Biochemist: The target is a DUF2281 domain-containing protein from Cyanobacteriota.

Its sequence is: MNQKLVESLAQIILSLSDEERRWLDREIQKASIAKQVEDLESRLKKFEEIYQMSSAHFHQRFQAGELGDSIDFFEWNTYYEMLTDAQTKAA

The starting minibinder, our first baseline, is: MSDLEKLKIALIELADDGKKYFKNDPGMIKYLKQFKEMVEEIEDLDDLKEKGDFFIMKIEKKINQ

Structure prediction before any mutation:
Amino acid sequence: MNQKLVESLAQIILSLSDEERRWLDREIQKASIAKQVEDLESRLKKFEEIYQMSSAHFHQRFQAGELGDSIDFFEWNTYYEMLTDAQTKAA
Amino acid sequence: MSDLEKLKIALIELADDGKKYFKNDPGMIKYLKQFKEMVEEIEDLDDLKEKGDFFIMKIEKKINQ
């Protein structure tokens, strides 16, 4: 861990005005959501490669009860819904 | 006991409490059962935290409609 860098960043943050701090918080949140979206897309791509089906098509069939109750499908659907939620927050 | 095991226990207990709350909602009962099965198989703490956070959000929305 780079302690000197962290201490320097803390000093800069404490010097910010309230408006500057709100702007910084928004930028950090935006970057955090973008990283989450990237990670979820990567996880979904792995399922798509294994099962040779797009996540959107999978989700439609899963919700219709056309697929079995495997742990893989529940996890795949969970990641898909997490991505949808994260994309909503990014909008 | 590891942080992973502690969090699994907490989420499983929450799911079991949810089954009592949603006893007349077969869709939610099935969801809670599947969530418990997924939790039991997770080996990465950060993955469990993210799925746990998402689970709690879904339960709160369902309770509040």

Structural biologist: The structures and binding effects here are all model predictions, so experiments might show something different.

Biochemist: What does K58H do to the binder?

Structural biologist: Predicted affinity is much lower. Lys58, on the binder's third helix, forms a salt bridge with the target's Glu81. Histidine is shorter and mostly uncharged, so it probably cannot keep that pairing, though the mutant has no reliable bound structure to inspect. Lys58 stays.

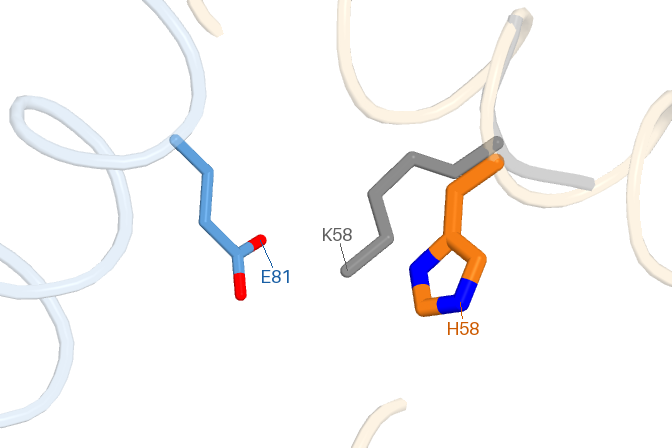
K58H overlaid on the baseline pose near target Glu81, with the old side chain gray, the new one orange and target residues blue. These views use one predicted model apiece and draw its polar contacts as dashes; some don't hold up in repeat predictions, and the text doesn't count them.

Biochemist: How about M38G?

Structural biologist: It is expected to hurt badly. From the binder's second helix, Met38 rests against target Phe74, Glu75 and Thr78, and with glycine the binder cannot be placed with confidence. Glycine removes the side chain and tends to loosen a helix, either of which could account for the loss.

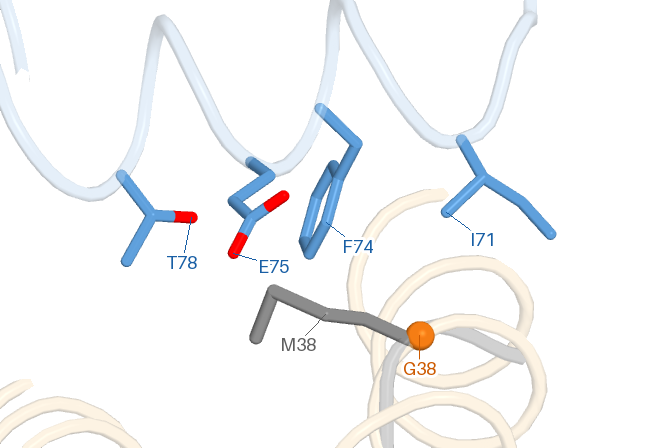
M38G overlaid on the baseline pose, with target Ile71, Phe74, Glu75 and Thr78.

Biochemist: And E37W, one position earlier?

Structural biologist: This mutant is predicted to bind better. The binder's Glu37 only grazes target Ile71, whereas tryptophan lies against both Ser70 and Ile71. Its broad ring likely covers nonpolar surface that a carboxylate suits poorly. Binder Met38 loses touch with target Thr78, apparently an affordable price. E37W joins the baseline.

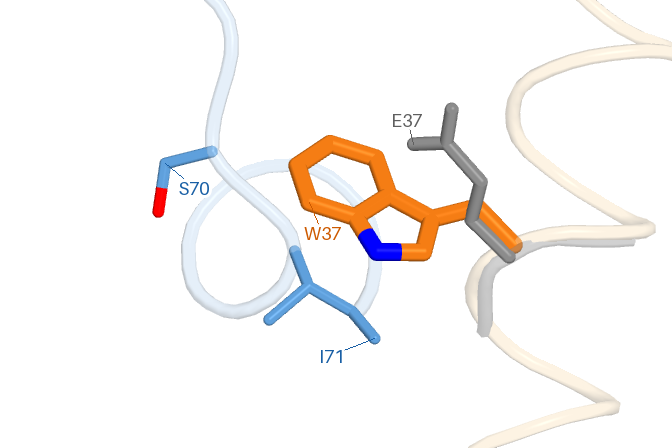
E37W beside target Ser70 and Ile71.

Biochemist: What happens with F35Q and F54E together?

Structural biologist: The predicted effect is strongly negative. In the baseline, binder Phe35 touches target Phe74, and binder Phe54 lies across target Glu81, Met82 and Asp85. With both rings replaced by polar groups, no convincing complex emerges. The new glutamate may be repelled by the target's two acids, but the blame cannot be divided between the edits.

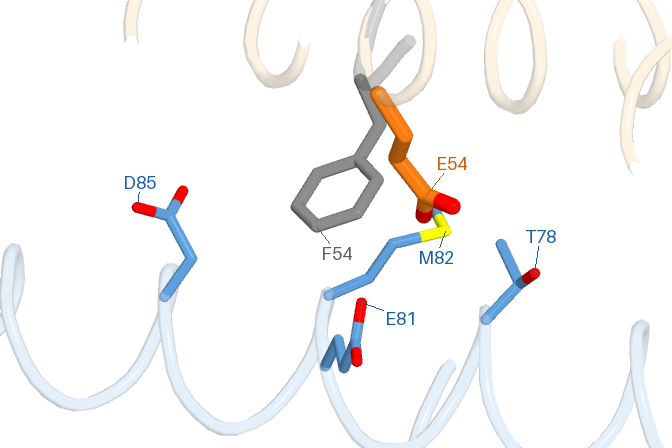
F54E overlaid on the baseline pose, with target Thr78, Glu81, Met82 and Asp85.

Biochemist: What about M38V with K61Y?

Structural biologist: Predicted affinity is about the same, although the binder sits differently. Its Val38 meets target Ile71, where methionine meets Phe74 and Glu75. On the third helix, Lys61's salt bridge to target Asp85 gives way to a tyrosine that hydrogen-bonds to that residue and leans on target Met82. One set of contacts seems to substitute for another, and neither edit is kept.

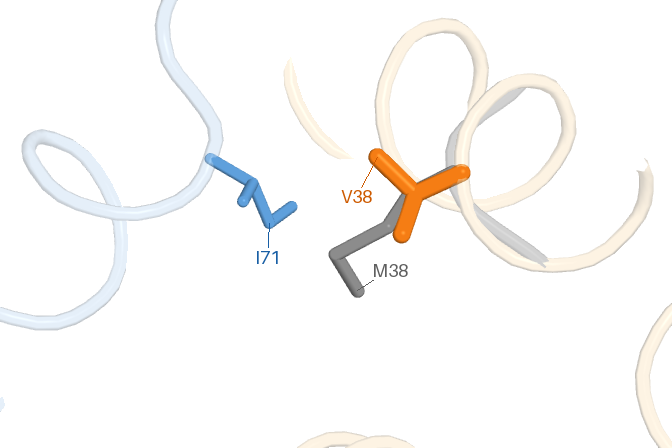
M38V near target Ile71, with the baseline binder overlaid on the mutant's pose.

Biochemist: How does M38E fare?

Structural biologist: It is predicted to bind far worse, with no dependable pose. The baseline's Met38 sits against target Phe74 and Glu75, so glutamate would bring a negative charge up to an aromatic ring and another acid. Together with the glycine and valine mutants, this suggests that the position needs a nonpolar side chain.

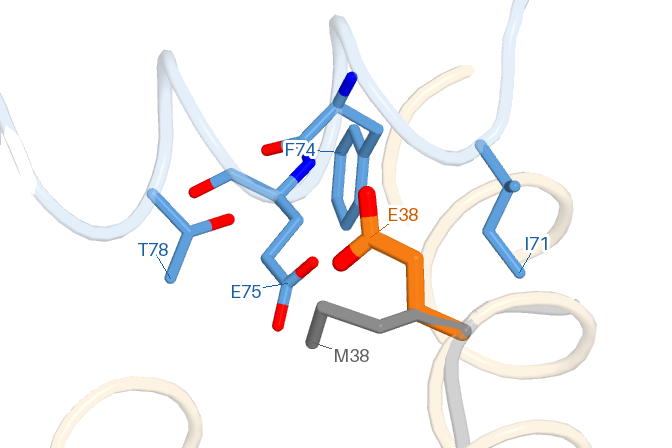
M38E overlaid on the baseline pose, with target Ile71, Phe74, Glu75 and Thr78.

Biochemist: What does M57Y do?

Structural biologist: That edit is expected to hurt a great deal. Met57, on the binder's third helix, rests on target Asp85, and the tyrosine mutant's placement is uncertain. A rigid ring might not fit where flexible methionine does, but the contacts alone do not explain so large a loss.

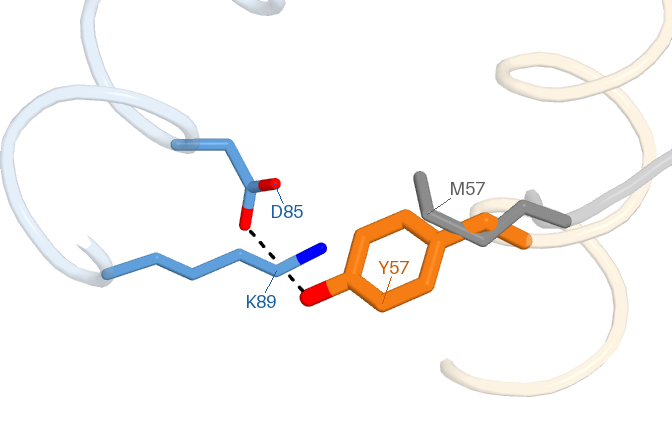
M57Y with target Asp85 and Lys89.

Biochemist: And the combination of F35L and W37K?

Structural biologist: Predicted affinity is lower, and the binder takes a different pose. Its Leu35 still reaches target Phe74, as phenylalanine does. Its Lys37, however, merely brushes target Asp69, giving up tryptophan's contacts with Ser70 and Ile71. That lost packing is a plausible cause, though the smaller residue at 35 may contribute. The baseline keeps Phe35 and Trp37.

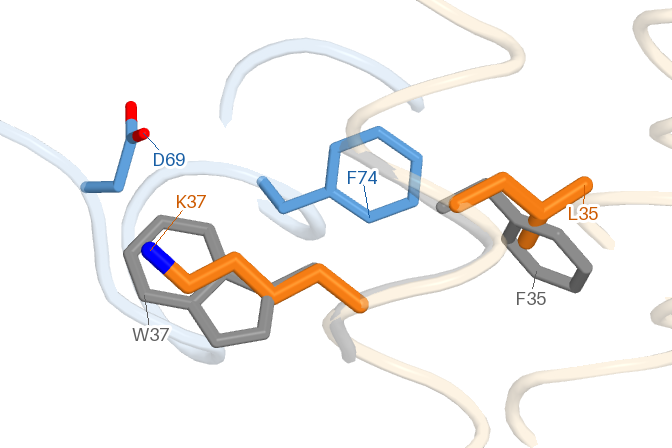
W37K and F35L near target Asp69 and Phe74, with the baseline binder overlaid on the mutant's pose.

Biochemist: What comes of W37I plus K51L?

Structural biologist: The predicted effect is roughly neutral. Binder Ile37 retains the contact with target Ile71. On the third helix, Lys51 has a salt bridge to target Glu75 and both hydrogen-bonds to and lies against Tyr79, while leucine only skims target Thr78 and Met82. Changes elsewhere may compensate, including a new hydrogen bond from binder Gln34 to the backbone of target Asp69. The lysine's polar contacts thus look replaceable, but the baseline stands.

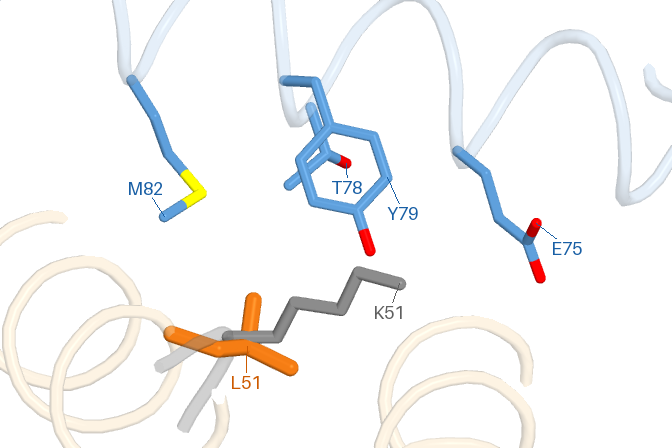
K51L with target Glu75, Thr78, Tyr79 and Met82.

Biochemist: How about K51W?

Structural biologist: It is expected to help. Tryptophan gives up lysine's salt bridge but spreads across target Phe74, Glu75, Thr78, Tyr79 and Met82, which line one face of a helix. Covering that largely nonpolar patch probably outweighs the lost charge pair. Neighbouring contacts adjust too: binder Met38 picks up target Ile71 and binder Phe54 picks up target Thr78, while binder Phe35 leaves target Phe74. The baseline now carries E37W and K51W.

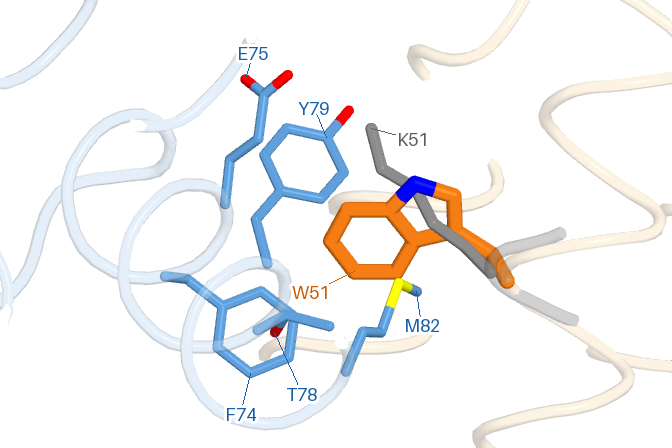
K51W with target Phe74, Glu75, Thr78, Tyr79 and Met82.

Biochemist: What is the effect of Y31R?

Structural biologist: The mutant is predicted to bind worse. Tyr31, on the binder's second helix, lies against target Phe74, whereas arginine forms a salt bridge with target Glu81 instead. Charged groups must shed some water to pair up, so the bridge may well be worth less than the aromatic contact it replaces. Tyr31 stays.

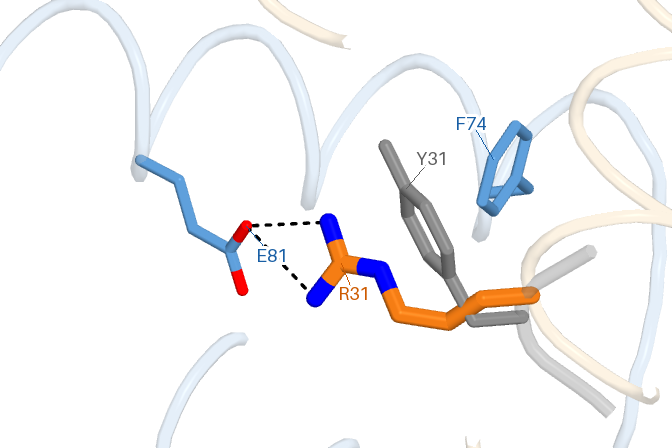
Y31R with target Phe74 and Glu81.

Biochemist: And E50W?

Structural biologist: Predicted affinity hardly moves. Glu50, on the binder's third helix, forms a salt bridge with target Arg43 and touches Met82. Tryptophan keeps the Met82 contact and reaches target Gln36, Asp39 and Leu40, but sacrifices the bridge. Gain and loss appear to cancel, and the edit is not carried forward.

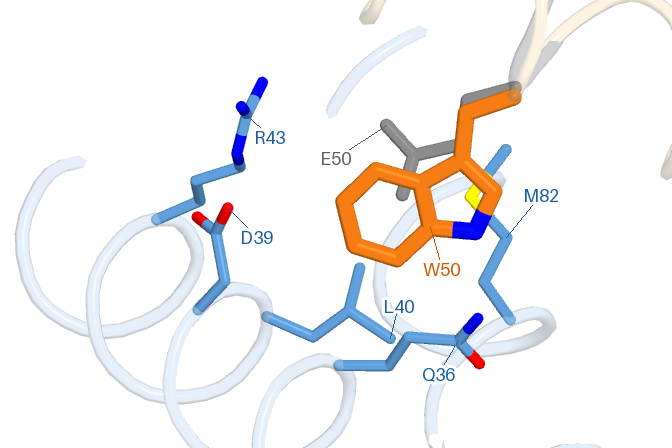
E50W with target Gln36, Asp39, Leu40, Arg43 and Met82.

Biochemist: What does F54K give?

Structural biologist: A large drop in predicted affinity. Binder Phe54 nestles against target Thr78, Glu81 and Met82, and with lysine no trustworthy arrangement appears. A positive charge might seem suited to the nearby acid, but a thin, charged chain probably cannot replace the ring's packing. The earlier mutant carrying glutamate here fits that reading.

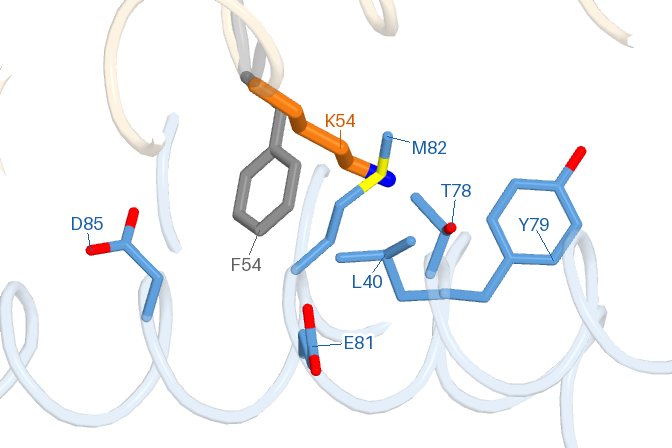
F54K overlaid on the baseline pose, with target Leu40, Thr78, Tyr79, Glu81, Met82 and Asp85.

Biochemist: How do E41L and E50M do together?

Structural biologist: The predicted effect is positive. On the binder's second helix, Leu41 touches target Ile71 just as glutamate does, but is a closer chemical match for it. Binder Met50 gives up the salt bridge to target Arg43 and lies against Tyr79 as well as Met82. Both edits also remove negative charge facing an acidic target, which may matter. Neither can be credited alone, and both enter the baseline.

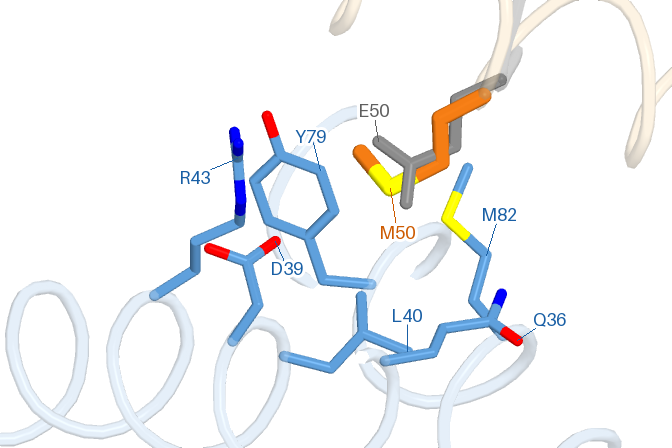
E50M with target Gln36, Asp39, Leu40, Arg43, Tyr79 and Met82.

Biochemist: What about K61R?

Structural biologist: It is expected to make little difference. In this baseline, binder Lys61 scarcely reaches target Asp85, and arginine forms a salt bridge with it. Such a pair at the edge of an interface competes with water, which may be why it adds so little. Lys61 remains.

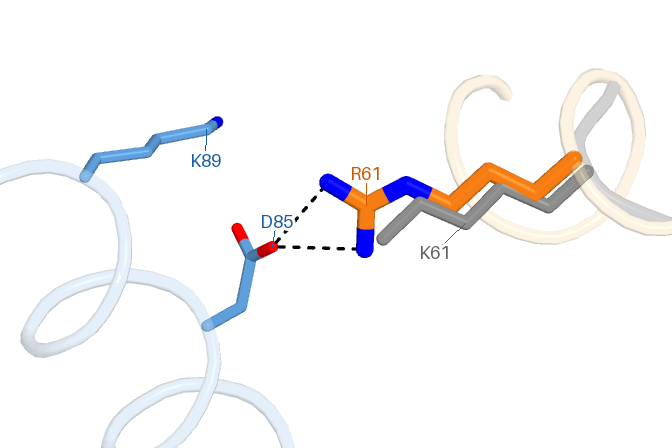
K61R with target Asp85 and Lys89.

Biochemist: And D47N?

Structural biologist: This mutant is predicted to bind about equally well. Asp47, on the binder's third helix, has a salt bridge with target Arg43, while asparagine hydrogen-bonds to target Tyr79. Binder Met50 gains target Gln36 and Leu40, and binder Trp51 also hydrogen-bonds to Tyr79, but binder Leu41 loses target Ile71. It looks like an even exchange, so the baseline is unchanged.

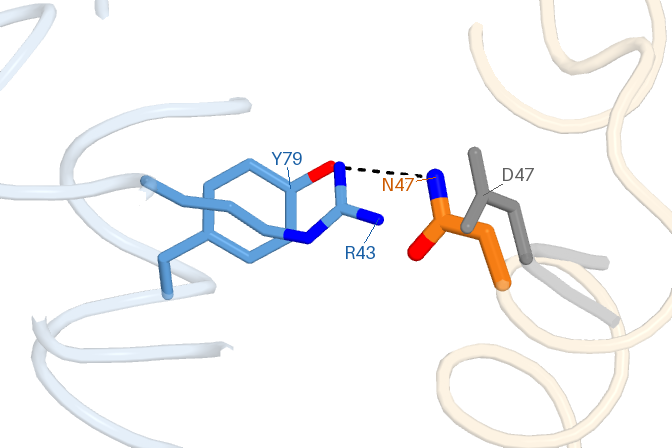
D47N with target Arg43 and Tyr79.

Biochemist: What if the edit is D47L?

Structural biologist: Again, predicted affinity is essentially unchanged. Leucine rests against target Arg43 and Tyr79 without any charge pairing. Its neighbours rearrange much as they do with asparagine, except that binder Met50 also leaves target Tyr79. The aspartate's salt bridge seems dispensable, though Asp47 stays in the baseline.

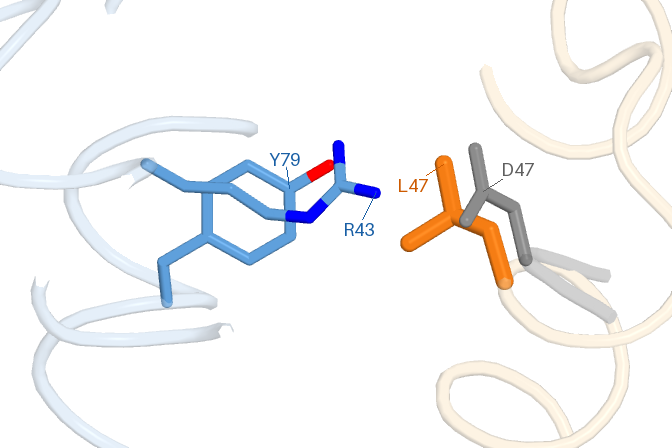
D47L with target Arg43 and Tyr79.

Biochemist: How does D47I with W51Y turn out?

Structural biologist: The pair is expected to hurt severely. Binder Ile47 meets target Asp39 and Leu40 in place of Arg43. Binder Tyr51 keeps target Thr78 and Met82 but lacks tryptophan's reach to Phe74, Glu75 and Tyr79. The pose shifts, separating binder Lys30 from target Asp69 and binder Tyr31 from target Phe74, and bringing binder Asp44 near the like-charged target Asp39. Since position 47 tolerates asparagine and leucine, the lost tryptophan is a reasonable suspect, but isoleucine has a different shape and neither edit is seen alone.

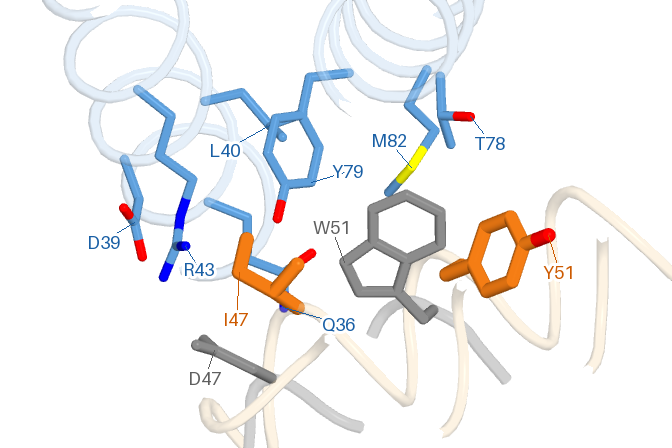
W51Y and D47I with target Gln36, Asp39, Leu40, Arg43, Thr78, Tyr79 and Met82.

Biochemist: Which design comes out best overall?

Structural biologist: The baseline carrying E37W, E41L, E50M and K51W. It is predicted to bind far better than the starting design, and its interface is modelled with confidence.

Its sequence is: MSDLEKLKIALIELADDGKKYFKNDPGMIKYLKQFKWMVELIEDLDDLKMWGDFFIMKIEKKINQ

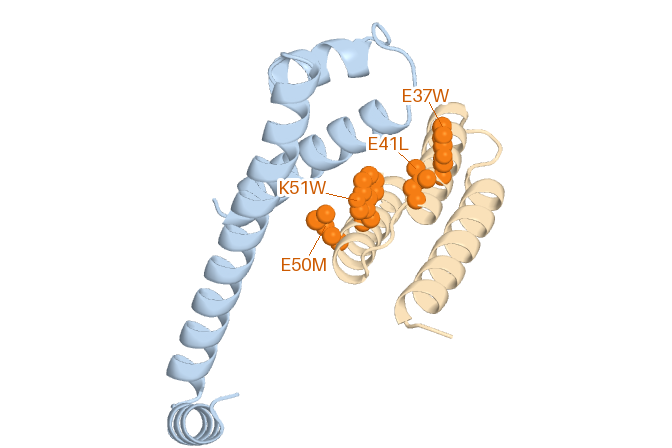
The whole final complex, with the target pale blue, the binder pale orange and the side chains that differ from the start as orange spheres.

Biochemist: So what does this target want from a binder?

Structural biologist: The predictions favor nonpolar coverage of the target's helical face from Ile71 to Met82. On the binder's second helix, that means aromatic Tyr31 against target Phe74, with hydrophobic Trp37, Met38 and Leu41 around target Ile71. On the third, they favor a broad tryptophan at 51, a phenylalanine at 54 and flexible methionines at 50 and 57.

Polar contacts flank that patch. Binder Lys30 and Gln34 engage target Asp69, though neither is varied here, and binder Lys58 pairs with target Glu81 and looks worth preserving. Positions 47 and 61 are more permissive, and an added salt bridge does not by itself raise predicted affinity.

The predictions argue against charged replacements at binder positions 31, 38 and 54, glycine at 38, tyrosine at 57 and histidine at 58. Lysine at 37 and tyrosine at 51 also call for caution, although each appears only alongside another edit.